# Reading a nanobody's interface with a NifU family protein

The target is a NifU family protein from an Actinomycetota bacterium: MTPEPSPTGLDAGLDAVRVFLGPDGADVTPTGWDPASGRLALRLELAGAECPECVIPQPMLGELMLGAIAEHAPEVQGVDLDDPRETDPAFTGH

The starting binder is a nanobody: QVQLVESGGGLVQAEGSLRLSCLVSGDTSGEIYIGWYRQAPGKQREFVARIILGSYLDYADSVRGRFTISKDNSKKTLYLQMGSLQPEDTAVYYCRLNALEDYWGQGTQVTVSS

The site includes target residues V19, F20, P23 and D24, the stretch from E50 to M60, and L64. Numbering runs sequentially along each chain, not by an antibody scheme. All structures and binding effects here are computed, not measured. Each candidate is built on the current lead, initially the starting design, and compared with it.

## The CDR1 and CDR2 face

Binder I52, in CDR2, rests against target M60. Is I52V worth making if the goal is higher predicted affinity?

Result: No, it is predicted to bind worse. No reliable pose emerges, suggesting that the carbon valine lacks helps fill the space beside M60.

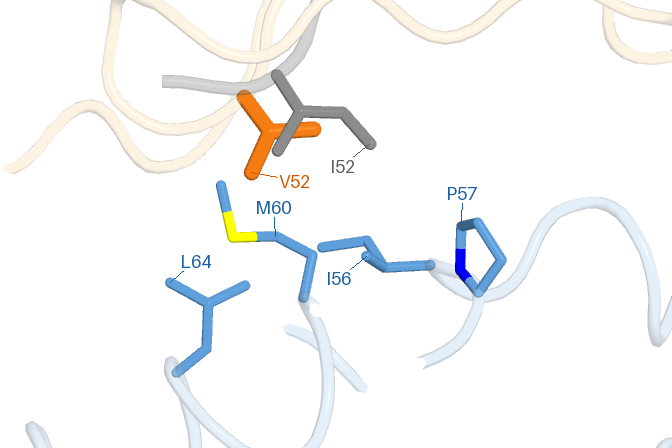
I52V near target I56, P57, M60 and L64, with the old side chain gray, the new one orange and target residues blue. In every panel, a dashed line is a polar contact in that particular model; the text follows the consensus of the predictions, so the two can differ.

Binder Y33, in CDR1, lies on target I56, while L100 in CDR3 grazes target V19. Imagine Y33D with L100P: how would modelled affinity compare?

Result: Predicted affinity is lower, and the binder's placement is uncertain. A charge against greasy I56 or a proline constraining the loop could be responsible.

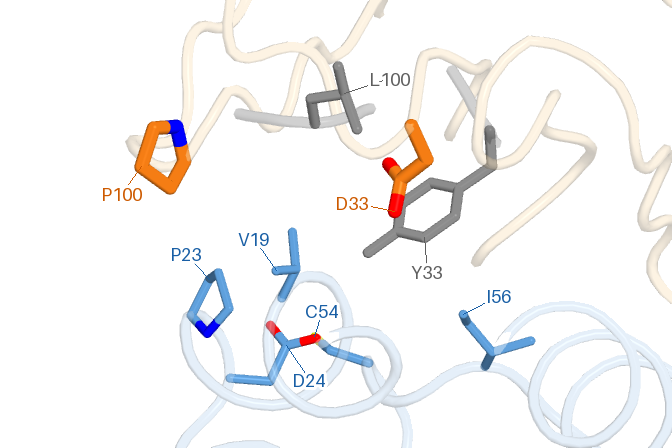
Y33D and L100P with target V19, P23, D24, C54 and I56.

Binder R50, in CDR2, hydrogen-bonds to the backbone of target E53, C54 and V55. Does R50Y damage computed binding when paired with Y33R, which replaces the ring on target I56?

Result: It does; predicted binding suffers, with no dependable pose. Tyrosine cannot reproduce arginine's array of hydrogen-bond donors, though either edit may contribute.

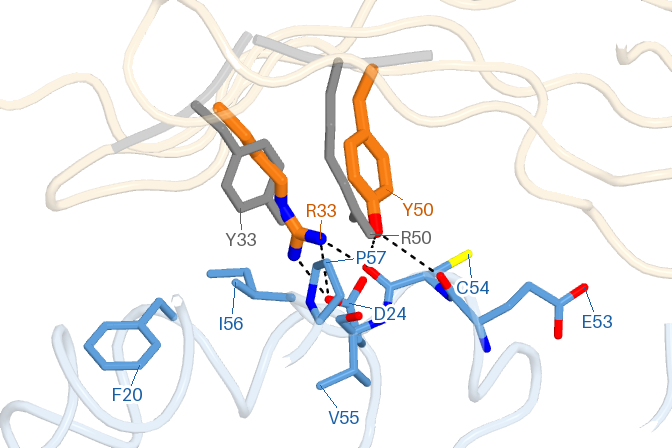
R50Y and Y33R with target F20, D24 and E53 through P57.

Binder I32, in CDR1, contacts target F20 and L64, and D102 in CDR3 meets target P23. What would you anticipate from I32L with D102E?

Result: A predicted decline, with no settled arrangement. Both edits preserve chemical character, so shape or reach may matter at one or both positions.

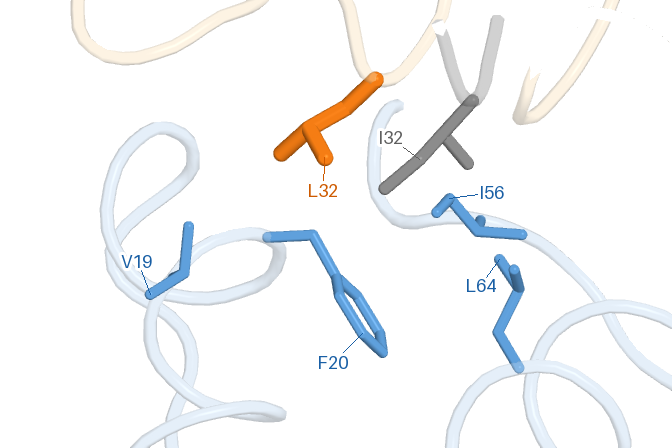
I32L beside target V19, F20, I56 and L64.

Binder Y56, in CDR2, leans on target M60. May I ask whether Y56R loosens the predicted hold?

Result: No, the modelled hold is about the same. R56 keeps the M60 contact and forms a salt bridge with target E63; binder R50 also gains target I56, and binder N98 gains target F20. Exposed salt bridges compete with water, perhaps explaining why the edit earns no place in the lead.

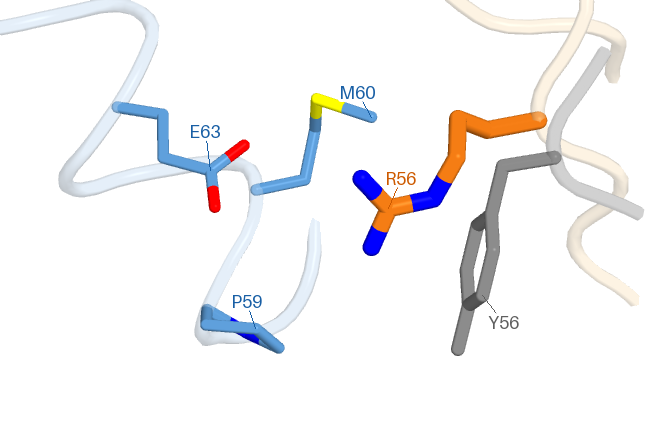
Y56R with target P59, M60 and E63.

Binder D58, also in CDR2, touches target P57. Is D58S expected to bind more tightly?

Result: No; binding is predicted to weaken, and the pose is unresolved. This modest contact does not readily explain the loss.

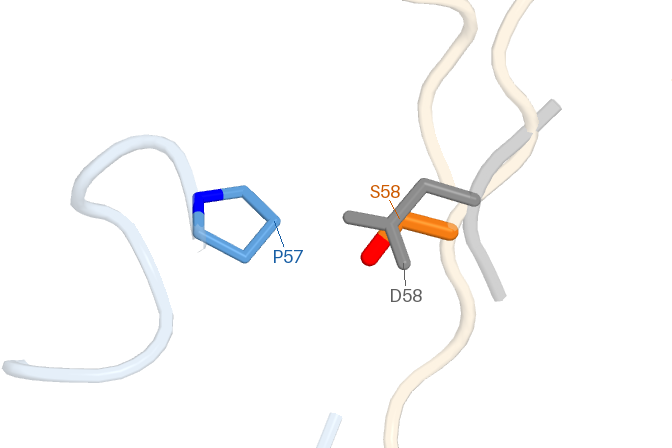
D58S next to target P57.

## Around target M60 and L64

Binder L53, in CDR2, sits against target M60 and L64, while L100 only brushes target V19. Is L53R with L100E worth synthesizing?

Result: Yes, predicted binding improves, and this becomes the current lead. R53 contacts L64 but not M60, and E100 still just brushes V19. Both new charges might suit partly exposed positions, but the contacts do not explain the gain or assign it to either edit.

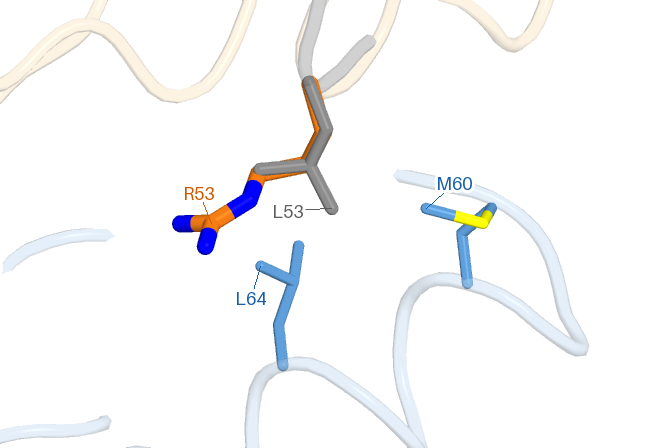
L53R with target M60 and L64.

Suppose I32V shortens the side chain on target F20 and L64, and R50F replaces the arginine bonded to the target backbone. How would predicted affinity compare?

Result: Computed affinity is lower, without a trustworthy pose. Phenylalanine's side chain donates no hydrogen bonds and valine fills less space, so either could hurt.

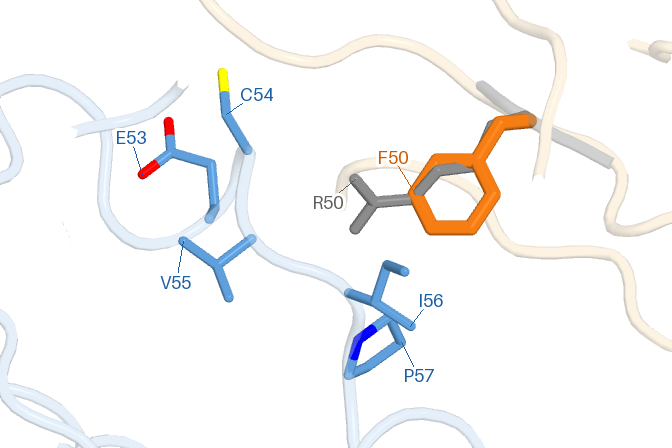
R50F, laid onto the earlier design's pose, with target E53 through P57.

Binder R53 now lies on target L64, and Y56 on target M60. Does R53N with Y56F damage modelled binding?

Result: It does, by prediction. N53 touches M60 instead of L64, while F56 stays on M60. The shorter reach at 53 or the missing hydroxyl at 56 may be the cost.

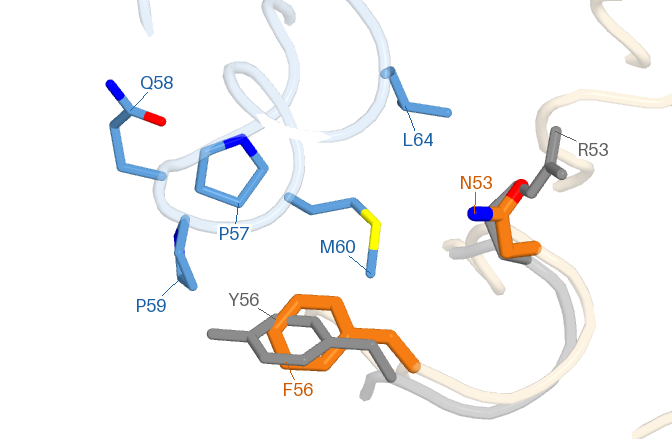
R53N and Y56F with target P57 through M60 and L64.

Binder N98, in CDR3, skims target F20 and P23. What would you expect from N98S plus R53T, at the L64 contact?

Result: A steep predicted decline, with no credible placement. Both side chains shrink, possibly leaving two hydrophobic surfaces poorly covered.

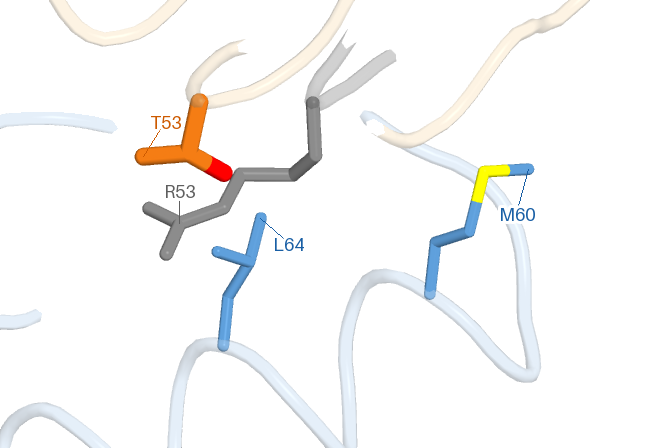
R53T near target M60 and L64.

R53L restores leucine beside target L64, and D102E lengthens the acid on target P23. Do they, if I may ask, reduce the computed hold?

Result: Yes, the predicted hold is greatly reduced, and the pose is doubtful. D102E has now appeared in two candidates predicted to be weaker, though never alone.

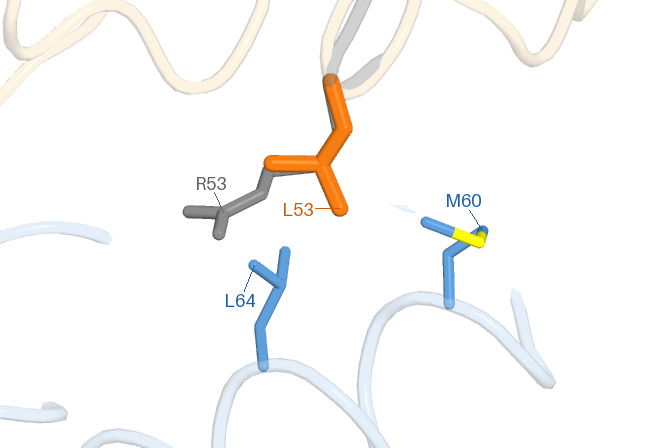
R53L, laid onto the earlier design's pose, with target M60 and L64.

## CDR3 and its neighbors

Binder Y33 covers target I56, whereas E101 in CDR3 has no lasting target contact. Is Y33L with E101R expected to bind more tightly?

Result: Yes, it is predicted to bind more tightly, and both edits join the current lead. L33 keeps the I56 contact, and R101 finds no steady partner. Leucine may fit I56 better, or the charge reversal may suit this acidic target from a distance.

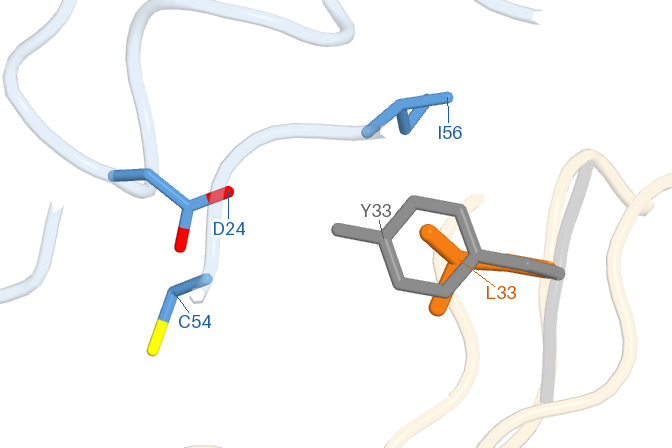
Y33L with target D24, C54 and I56.

Binder D58 now only grazes target P57, and R96 in CDR3 forms a salt bridge with target D24. Is D58Y with R96M worth making?

Result: No, it is predicted to bind far worse, and no convincing pose appears. Methionine cannot form the salt bridge, a plausible cause, although tyrosine's bulk could also interfere.

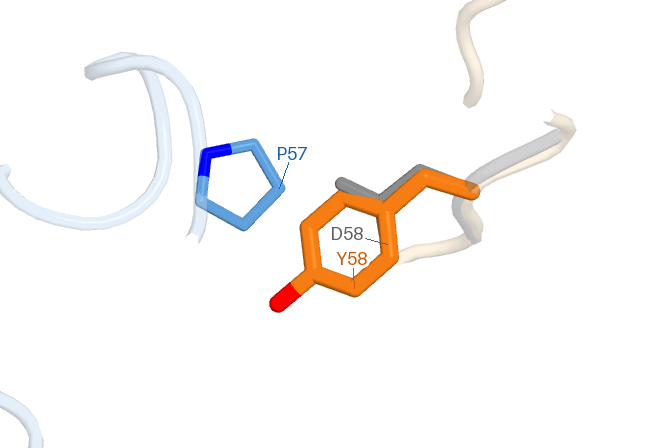
D58Y, laid onto the earlier design's pose, beside target P57.

In the current lead, binder N98 rests on target F20. Imagine N98L alone: how would computed affinity compare?

Result: Predicted affinity is much higher, making this the current lead. L98 stays on F20, and binder Y56 gains a contact with target P59. Leucine is close to asparagine in size but nonpolar, so it likely covers the aromatic ring without burying an amide.

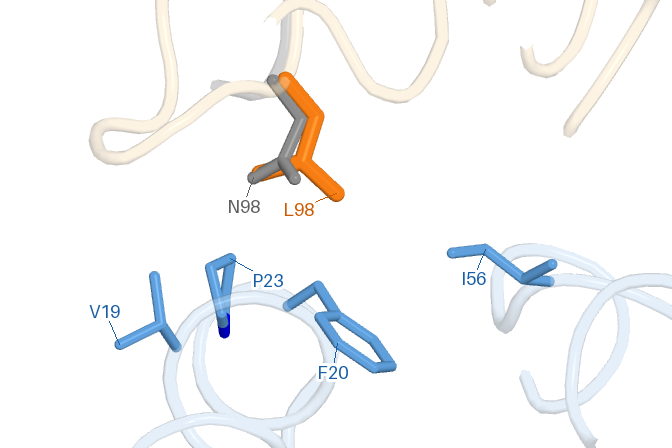
N98L with target V19, F20, P23 and I56.

Binder R53 now meets both target M60 and L64, while A99 in CDR3 barely reaches target V19. Does R53L with A99N harm predicted binding?

Result: It does; modelled binding suffers. L53 keeps only L64, N99 has no steady contact, and binder Y56 loses target P59. Arginine's length may help span this patch, though A99N could share the blame.

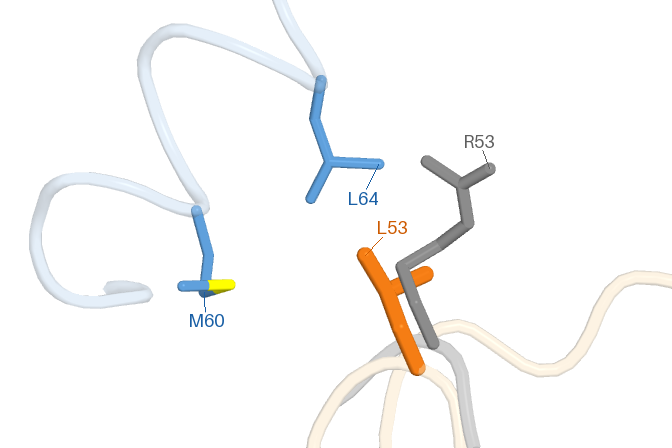
R53L against target M60 and L64.

Binder D102 still lies against target P23. What would you anticipate from D102K?

Result: A large predicted decline, leaving the binder without a clear position. Together with the D102E candidates, this suggests that a short acid fits here, perhaps by supporting CDR3's shape; the proline contact alone does not explain it.

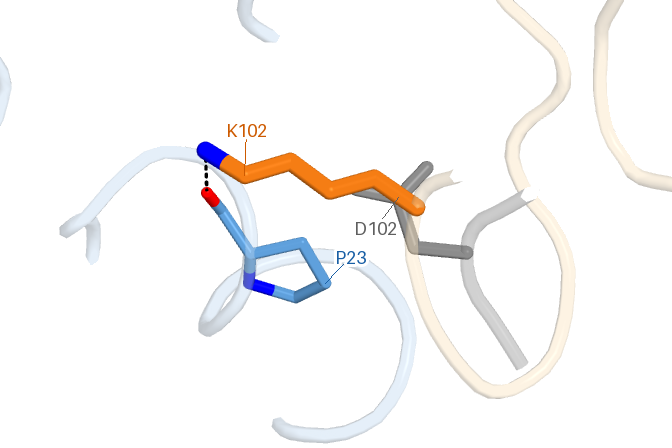
D102K beside target P23.

## CDR2 along the target's E53 to M60 stretch

Binder R50 still bonds to the backbone of target E53, C54 and V55. Might I ask whether R50L weakens the modelled hold?

Result: Yes, the computed hold is much weaker. L50 touches target P57 instead, binder F47 loses target C54, and binder R53 loses target M60. Binder Q44 gains a hydrogen bond to target E50's backbone and L98 reaches target P23, but these apparently cannot replace arginine's bonds, consistent with the R50Y and R50F candidates.

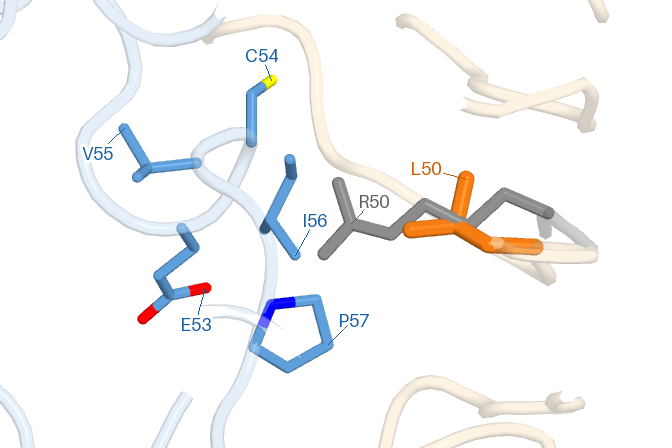
R50L with target E53 through P57.

Binder I52 contacts target P57 and M60, and Y56 contacts target P59 and M60. Is I52P with Y56F expected to bind more tightly?

Result: No; predicted binding is far weaker. P52 keeps both partners, but F56 disengages, R53 loses M60 and L64, and L98 trades target F20 for I56. Binder F47 and R50 pick up target E53 and P57, respectively. Proline may distort CDR2 and shift the interface, though Y56F's share is unknown.

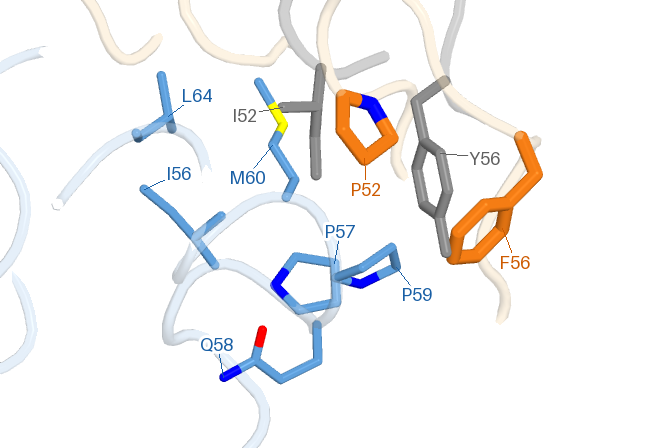
I52P and Y56F with target I56 through M60 and L64.

## What the target asks of a binder

The best design carries Y33L, L53R, N98L, L100E and E101R. It has a confidently modelled interface and is predicted to bind far better than the start.

Its sequence is: QVQLVESGGGLVQAEGSLRLSCLVSGDTSGEILIGWYRQAPGKQREFVARIIRGSYLDYADSVRGRFTISKDNSKKTLYLQMGSLQPEDTAVYYCRLLAERDYWGQGTQVTVSS

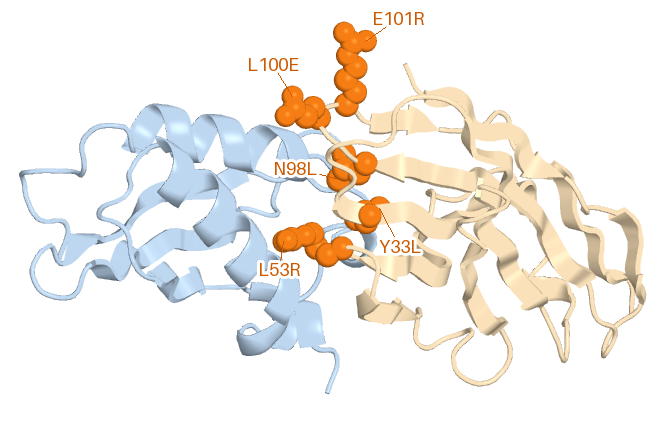
The final complex, with the target pale blue, the binder pale orange and side chains that differ from the start as orange spheres.

The predictions favor two polar anchors: binder R50 on the target's E53 to V55 backbone and, less directly tested, binder R96 paired with target D24. Around them they favor well-fitted hydrocarbon, with binder L98 on target F20, I32 on F20 and L64, L33 on I56, and I52 on P57 and M60. Long or large side chains at binder 53 and 56 cover the M60 region, although R53's benefit is never isolated. Binder framework residues Y37 and F47 on target C54, and Q44 on target E50, remain untested.

The predictions argue against removing R50's hydrogen-bond donors, trimming I52, or replacing D58 with serine or D102 with lysine. The clearest computed gain comes from matching an existing contact's chemistry, with leucine in place of asparagine against target F20.